An exposed strand edge, flanked by helices that mix greasy and charged side chains, poses a layered chemical problem. A binder has to match the strand's backbone hydrogen bonds, cover the nonpolar patches beside it and accommodate the charges around the rim. Here that surface belongs to phosphoribosylglycinamide formyltransferase from Pseudomonadota, an enzyme of purine synthesis, and the design is a 69-residue minibinder.

The target sequence: MKRVAILISGRGSNMAAILDAVRAGEIAANVIGVISNRPAAPGLALASERGVPTVAIDHMAFADRAAFERELSGAIDAFSPDLIVLAGFMRVLGADFVARYRGRMLNIHPSLLPAYPGLDTHAQALADGVKVHGCTVHFVTQDVDHGPIVAQAAVAVHDGDDEAALAARVLRAEHRILVAAVRWFCDDRLVIDGNRVRVKHELTGADTLLVPALQ

The starting binder: RDLVFRIGPYRLRLDPKTHVLAYSPVDPDAPVDPDDDRTFVFRDPATGTTYELEYRKGRPQWVQVLPAN

Predicted starting complex, target first:
Amino acid sequence: MKRVAILISGRGSNMAAILDAVRAGEIAANVIGVISNRPAAPGLALASERGVPTVAIDHMAFADRAAFERELSGAIDAFSPDLIVLAGFMRVLGADFVARYRGRMLNIHPSLLPAYPGLDTHAQALADGVKVHGCTVHFVTQDVDHGPIVAQAAVAVHDGDDEAALAARVLRAEHRILVAAVRWFCDDRLVIDGNRVRVKHELTGADTLLVPALQ
Amino acid sequence: RDLVFRIGPYRLRLDPKTHVLAYSPVDPDAPVDPDDDRTFVFRDPATGTTYELEYRKGRPQWVQVLPAN
């Protein structure tokens, strides 16, 4: 079984979705550790309750980013993971760190990349009046939010959505595509080919999504 | 309240309710012994609870509560 480490900064609902999928036998993996940069992150308690080892490395205890990232890398490597999943990990990672985990570190981002890299994606989507928003799972490279894309889920933006309603709809889609991407990695179904990722034995989906639906 | 203690090159903080283990190096630039794969047992004097802490590759990994005896 593949060994999976998950990094979080907050509540960890995406992490919980992965843990639940592993327990249900939907992902052939062992989640061997949950690591946070914030000792008070609620997701740590959630992981601990599920019997997963948890550690926190408070980034505020370090004078500079490089020192924090050296300790973080040491903590990750002590778990000997095959896959690292950034599930709401809110720190930009340096080039040396990212290079160390090339090809085995996944991130979930709450937009249809390349649209809206960075923060506040739901507010930006609403302000721009887009009809389709969504989320993206991608491999992490040194170019923030620009690594090869594994999966995307499109989410309709409804008239009258506020930020909270749109964020909740996107989050439900995040859970689905992140679990699928982790499963595919653990089943050796992902093939990275330059800037593209192919999924072996991929099912054919619909070719067109229309929002709003046409008359 | 958190238990705060030092084992080797790390200052550790353990939340006795959640068993979340936080740690930071006492000196971030000091070398870490990658062969330090040890188990430590310690007792919270306030509650009598005994904990087992595991180090792997010189770093704290996890803690568990040992049965009372």
């Amino acid at each position: 079984m593949k060994r999976v480490a998950i990094l979080i900064s907050g509540r960890g609902s995406n992490m919980a979705a992965i843990l639940d999928a592993v327990r249900a036998g939907e992902i052939a993996a062992n989640v061997i550790g949950v690591i946070s940069n914030r000792p008070a992150a609620p997701g740590l308690a959630l992981a601990s309750e599920r019997g997963v080892p948890t550690v926190a490395i408070d980034h505020m205890a370090f004078a500079d980013r490089a020192a924090f990232e050296r300790e973080l890398s040491g903590a990750i490597d002590a778990f000997s993971p095959d896959l690292i999943v950034l599930a709401g990990f809110m720190r930009v990672l340096g080039a040396d760190f990212v290079a160390r985990y090339r090809g085995r570190m996944l991130n979930i981002h709450p937009s249809l990349l390349p649209a809206y890299p960075g923060l506040d994606t739901h507010a930006q989507a609403l302000a721009d009046g887009v009809k389709v928003h969504g989320c993206t799972v991608h491999f992490v490279t040194q170019d923030v939010d620009h690594g090869p894309i594994v999966a995307q889920a499109a989410v309709a933006v409804h008239d009258g959505d506020d930020e909270a309603a749109l964020a909740a709809r996107v989050l439900r889609a995040e859970h689905r595509i992140l679990v699928a991407a982790v499963r595919w990695f653990c089943d050796d179904r992902l093939v990275i080919d330059g800037n593209r990722v192919r999924v072996k034995h991929e099912l054919t989906g619909a070719d067109t999504l229309l929002v709003p639906a046409l008359q | 309240r958190d238990l705060v203690f030092r084992i080797g090159p790390y200052r550790l903080r353990l939340d006795p309710k959640t068993h979340v283990l936080a740690y930071s190096p006492v000196d971030p630039d000091a070398p870490v012994d990658p062969d330090d794969d040890r188990t430590f047992v310690f007792r919270d004097p306030a509650t009598g609870t005994t904990y087992e802490l595991e180090y792997r590759k010189g770093r704290p990994q996890w803690v568990q509560v040992l049965p009372a005896n």

Every structure and binding effect here comes from computation, not measurement.

At the start, the binder's third strand pairs with the target, the backbones of Leu21 and Tyr23 hydrogen bonding to target Ala56. Nearby, binder Tyr10 and Arg59 converge on target Glu71, while binder Lys57 and Gln61 cover the end of the same helix. Each round makes substitutions in the baseline, the best design so far.

Where does a variant with Pro25→Ile and Gln61→His land relative to the starting baseline? Below it, by prediction. Binder Pro25, in the third strand, rests against target Phe62 and Glu71, and binder Gln61, in the sixth, lies against target Ala78 and Phe79. The variant has no reliable placement on the target, so its new contacts are unknown. A branched chain or an imidazole ring may fit these spots poorly, but either could be responsible. The baseline stays.

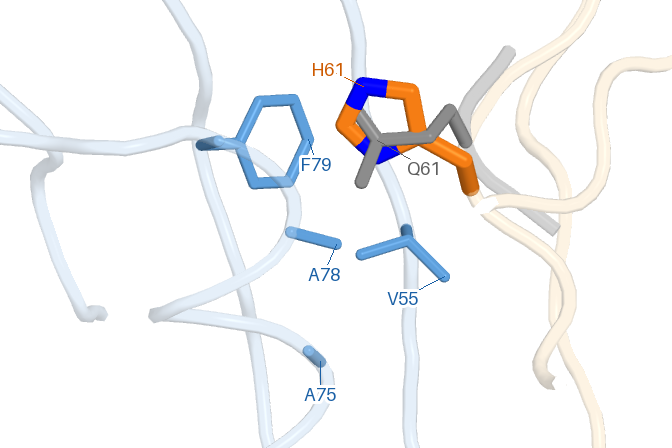
Gln61→His near target Val55, Ala75, Ala78 and Phe79, with the old side chain in gray, the new one in orange and the target's residues in blue. Each close-up shows one of several predicted models, with close polar atoms joined by dashes; only those that persist from model to model count as bonds in the text.

How would you describe the impact of Tyr10→Arg, Arg59→Lys and Gln61→Ala on binding? Negative, the prediction says. Binder Tyr10, in the second strand, presses against target Glu71 and hydrogen bonds to it, while binder Arg59, in the sixth, supplies a salt bridge. Arginine and lysine could both complement that carboxylate, yet no convincing complex emerges. Shape and reach may matter as well as charge, although trimming position 61 could also explain the loss. None of these is kept.

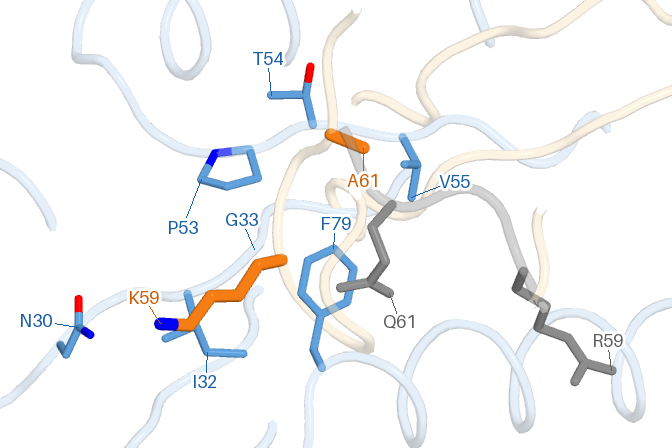
Gln61→Ala and Arg59→Lys overlaid on the baseline pose, with target residues including Pro53, Thr54, Val55 and Phe79.

Any binding penalty or bonus from Thr18→Asp and Tyr23→Glu? A predicted penalty, so the starting design stands. Binder Thr18, in a loop, touches target Ala45 and makes a backbone hydrogen bond to target Ser48. Binder Tyr23 covers target Val55, Ile57 and Glu71. The variant's docking is uncertain, but a carboxylate at position 23 would plausibly dislike both the hydrocarbon and the neighboring acid. Its effect cannot be separated from that of Asp18.

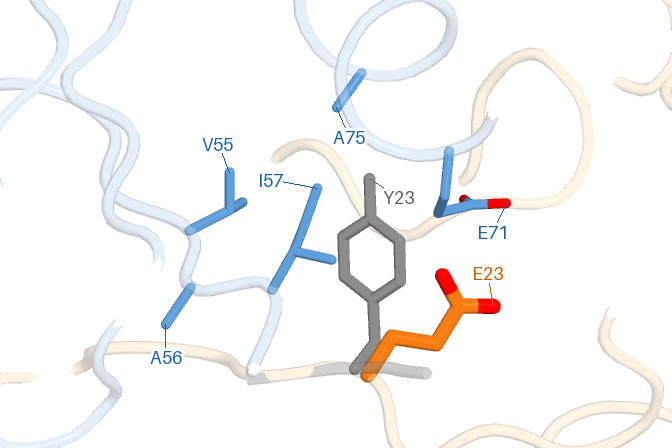
Tyr23→Glu overlaid on the baseline pose, beside target Val55, Ala56, Ile57, Glu71 and Ala75.

Is the combination of His19→Arg, Tyr51→Phe and Gln61→Asn deleterious to binding? No; it is predicted to be advantageous. Binder position 19, in the third strand, only grazes target Ser48 and Thr54 with either side chain, and binder position 51, in the fifth, has no lasting target contact before or after. The shorter Asn61 keeps target Phe79 but lets go of Ala78, and binder Pro28 loses touch with target Phe62. These contacts do not explain the gain, and no one substitution can claim it. All three enter the baseline.

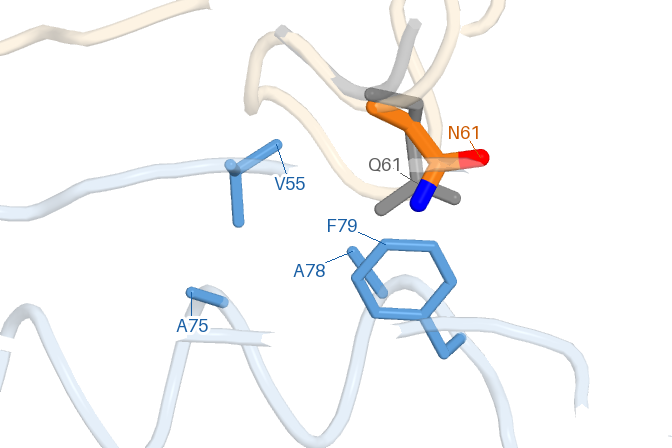
Gln61→Asn beside target Val55, Ala75, Ala78 and Phe79.

Where does adding Asp35→Arg and Val65→Glu put the design? Above the baseline in predicted binding. One substitution reverses a charge in a binder loop, and the other adds a charge to the sixth strand. Neither position engages the target steadily in either design, so any benefit is presumably indirect, perhaps through the binder's own electrostatics. Both are carried forward.

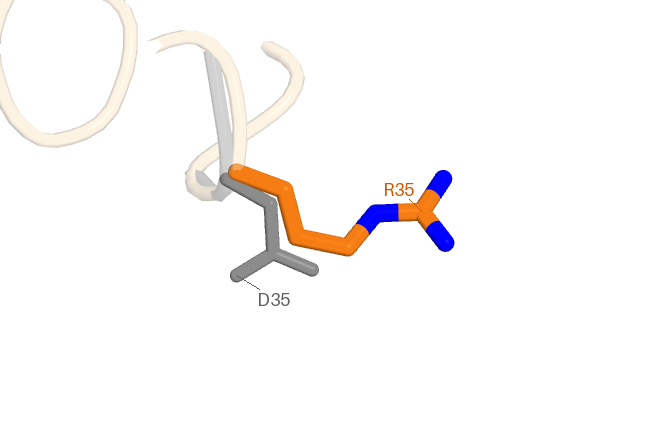
Asp35→Arg on the binder, with no target residue near enough to draw.

What impact does Phe42→Val have on binding? A strongly negative one, as computed, and phenylalanine stays. This residue, in the binder's fourth strand, makes no persistent contact with the target, yet with valine the complex can no longer be modelled with confidence. A reasonable inference is that the large ring supports the fold that presents the binding strands.

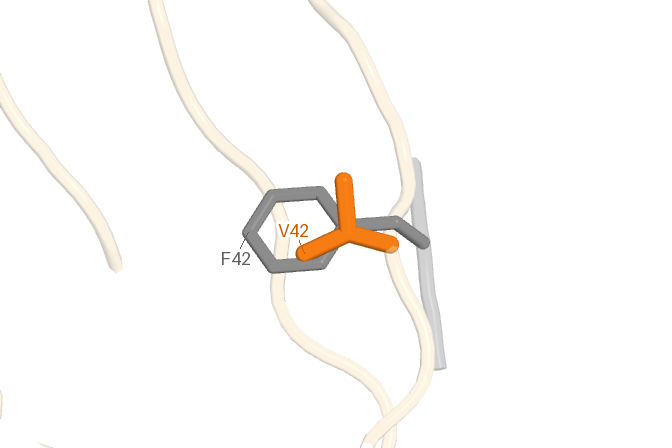
Phe42→Val on the binder, with no target residue within drawing range.

Does Lys57→Asn bring a binding bonus or a penalty? A large predicted penalty. In the current baseline, this binder loop residue lies along target Ala78 and hydrogen bonds to target Ser80 and the backbone of target Asp77. With asparagine, no dependable arrangement appears. Lysine's long chain and positive tip suit the exposed carbonyls at a helix's end, which a short, neutral amide probably serves less well. Lysine is retained.

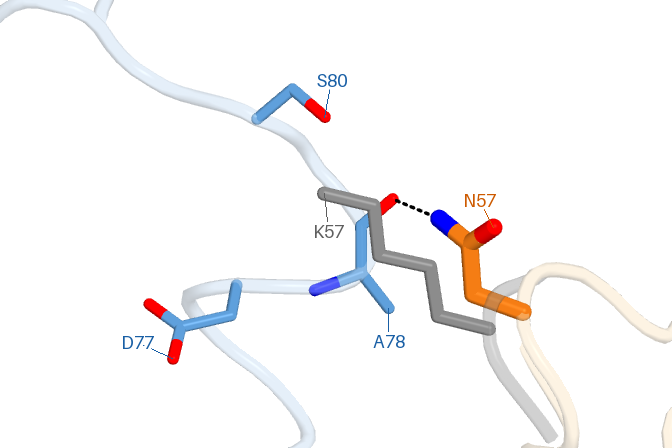
Lys57→Asn near target Asp77, Ala78 and Ser80.

Is Lys57→Asn advantageous or deleterious when paired with Ala68→Pro? Highly deleterious, by prediction. Ala68 sits in the binder's tail without a regular target partner, and the variant's position on the target is again unresolved. Proline evidently does not make up for losing the lysine, though this round says little about proline alone. The baseline is unchanged.

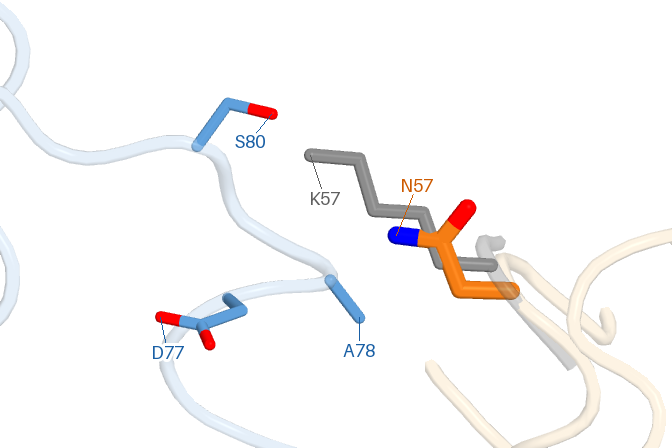
Lys57→Asn in the paired variant, with target Asp77, Ala78 and Ser80.

Where does the variant with Thr18→Val, Leu21→Val and Asp29→Tyr land? Far below the baseline in the predictions, and it is dropped. Binder Thr18 sits against target Ala45 and Ser48, binder Leu21 pairs with target Ala56, and binder Asp29 reaches from a loop to form a salt bridge with target Arg70. Valines can in principle preserve backbone hydrogen bonds, whereas tyrosine cannot preserve the ion pair. With no trustworthy structure of the variant, though, the cause remains open.

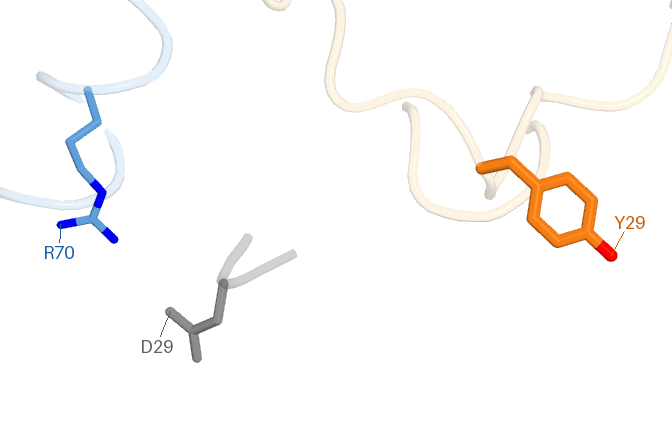
Asp29→Tyr overlaid on the baseline pose, next to target Arg70.

How do Leu21→Val, Ala22→Ser and Arg59→Pro affect binding? Very negatively, according to the calculation. Beside the strand pairing at Leu21, binder Ala22 nestles against target Pro39 and Ala56, a nonpolar spot that may not welcome a hydroxyl. Binder Arg59 lies over target Gly74 and pairs with target Glu71; proline removes its charge and tends to disrupt strands. Any of these changes might explain why the variant finds no clear seat, and none is kept.

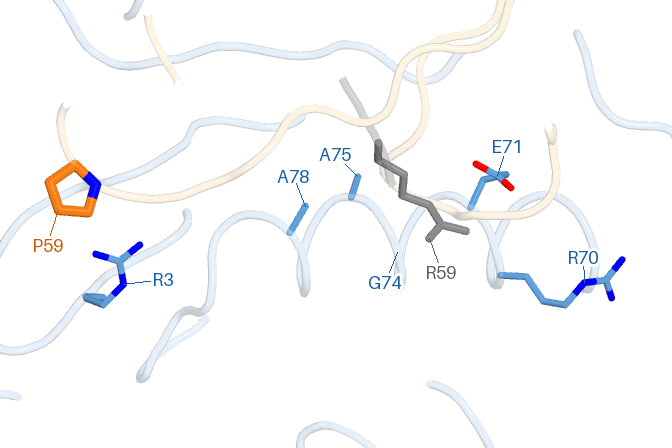
Arg59→Pro overlaid on the baseline pose, with target residues including Glu71, Gly74, Ala75 and Ala78.

Any binding cost or benefit from Tyr23→Lys and Asp29→Asn? A heavy predicted cost, so the baseline holds. The binder gives up the ring covering target Val55 and Ile57, along with the charge facing target Arg70, and its new contacts cannot be assigned. Both charges have now fared poorly at position 23, which suggests a preference for an uncharged ring, although neither was tested alone.

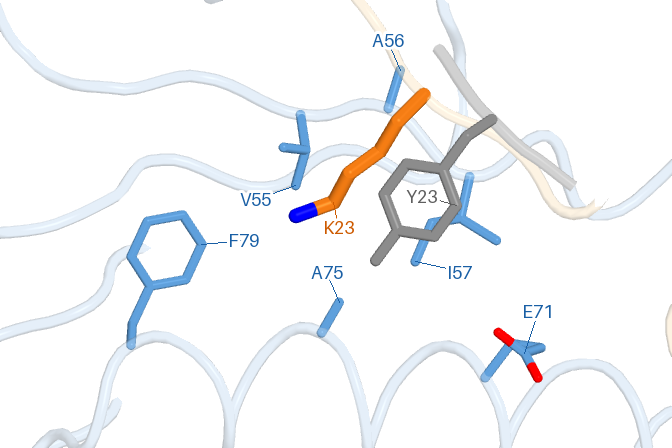
Tyr23→Lys overlaid on the baseline pose, with target residues including Val55, Ala56, Ile57 and Glu71.

Is Glu54→Gly deleterious to binding of the target? No; it is predicted to be a major advantage. Neither glutamate nor glycine at this position in the binder's fifth strand has a stable target contact, so the contacts offer no explanation. Glycine usually destabilizes strands, but here it might relieve strain or remove an unfavorable charge. Whatever the mechanism, the gain belongs to this substitution, and it joins the baseline.

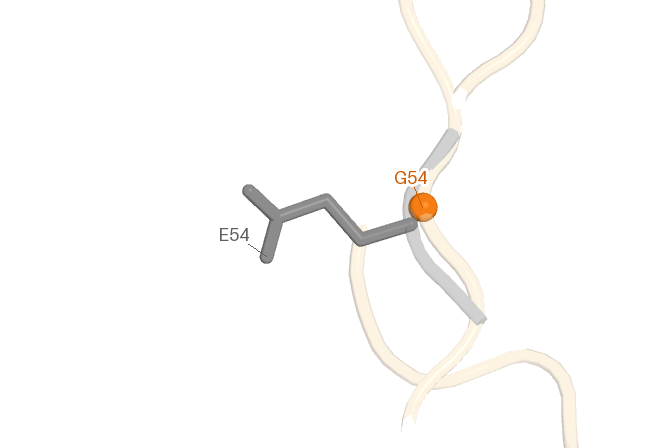
Glu54→Gly on the binder, with no target residue close enough to show.

Where does Arg19→Tyr land relative to that baseline? Below it, as modelled, so arginine stays. Both binder side chains merely brush target Ser48 and Thr54, leaving the difference unexplained by contacts. Arginine's charge or flexibility may suit this edge of the interface better than a rigid ring.

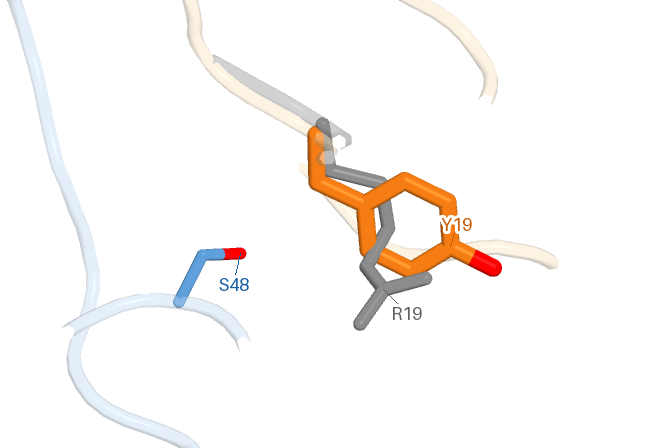
Arg19→Tyr beside target Ser48.

How would you describe the impact of Arg19→Met, Arg56→Glu and Arg59→Glu? Sharply negative for predicted binding. Binder Arg56, in the fifth strand, sits near target Arg3, so reversing its charge looks attractive. But the same reversal at binder position 59 would set an acid against target Glu71, and Met19 removes a peripheral charge. The variant's binding geometry is uncertain, and any benefit at position 56 could be masked. All three are discarded.

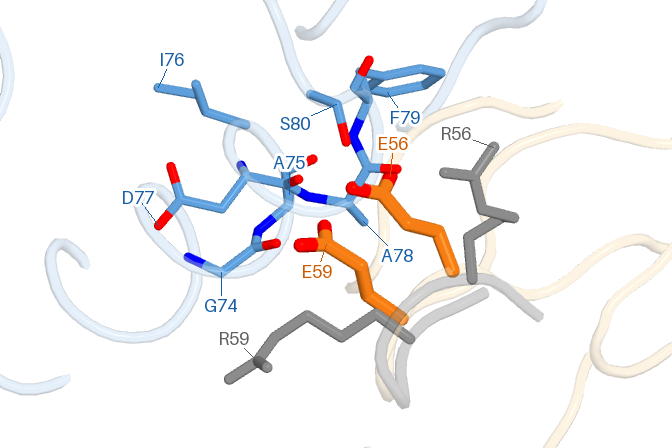
Arg59→Glu and Arg56→Glu overlaid on the baseline pose, with target residues Gly74 through Ser80.

Do Tyr10→Ser, Ser24→Leu and Asn61→Ile earn a bonus or a penalty? A steep penalty in computed binding, and they are not adopted. In the baseline, binder Tyr10 holds target Glu71, binder Ser24 in the third strand skims target Ala61, and binder Asn61 leans on target Phe79. The variant yields no well-defined complex. Serine is probably too short to stand in for tyrosine, though the new hydrophobic side chains may also fit badly.

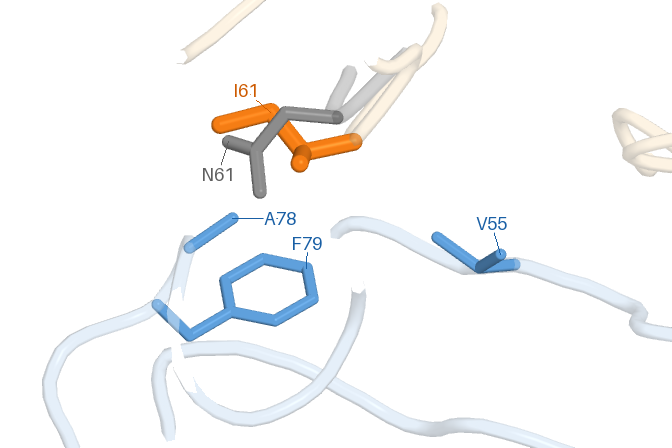
Asn61→Ile near target Val55, Ala78 and Phe79.

The best design overall carries His19→Arg, Asp35→Arg, Tyr51→Phe, Glu54→Gly, Gln61→Asn and Val65→Glu. It is predicted to bind far better than the start, and its interface is modelled with confidence.

Its sequence: RDLVFRIGPYRLRLDPKTRVLAYSPVDPDAPVDPRDDRTFVFRDPATGTTFELGYRKGRPNWVQELPAN

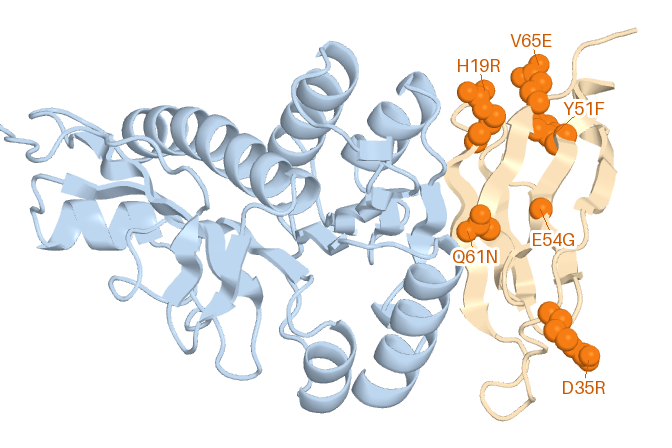
The whole final complex, with the target in pale blue, the binder in pale orange and the side chains that differ from the start as orange spheres.

What the predictions favor for this target is a binder strand paired with target Ala56 through the backbones of Leu21 and Tyr23, lined with largely nonpolar side chains. Binder Val20 meets target Leu44, the small Ala22 meets target Pro39, the Tyr23 ring covers target Val55 and Ile57, and Pro25 meets target Phe62. On the flanks, binder Thr18 rests on target Ala45 and binder Trp62 on target Pro53.

Along the helix, the favored design offers target Glu71 a hydrogen bond from Tyr10 and a positive charge from Arg59. It places the long Lys57 at target Ala78 and Ser80, and the compact Asn61 at target Phe79. Of these, only Lys57 is tested in isolation. The salt bridge from binder Asp29 to target Arg70 is absent from the final interface, so it appears dispensable.

Away from the main contacts, the predictions prefer binder Phe42 to valine, Arg19 to tyrosine and Gly54 to glutamate. They argue against swapping Lys57 for a short amide and, less directly because those substitutions come in groups, against a charge at position 23, losing the ring at position 10, or replacing the arginine that faces target Glu71.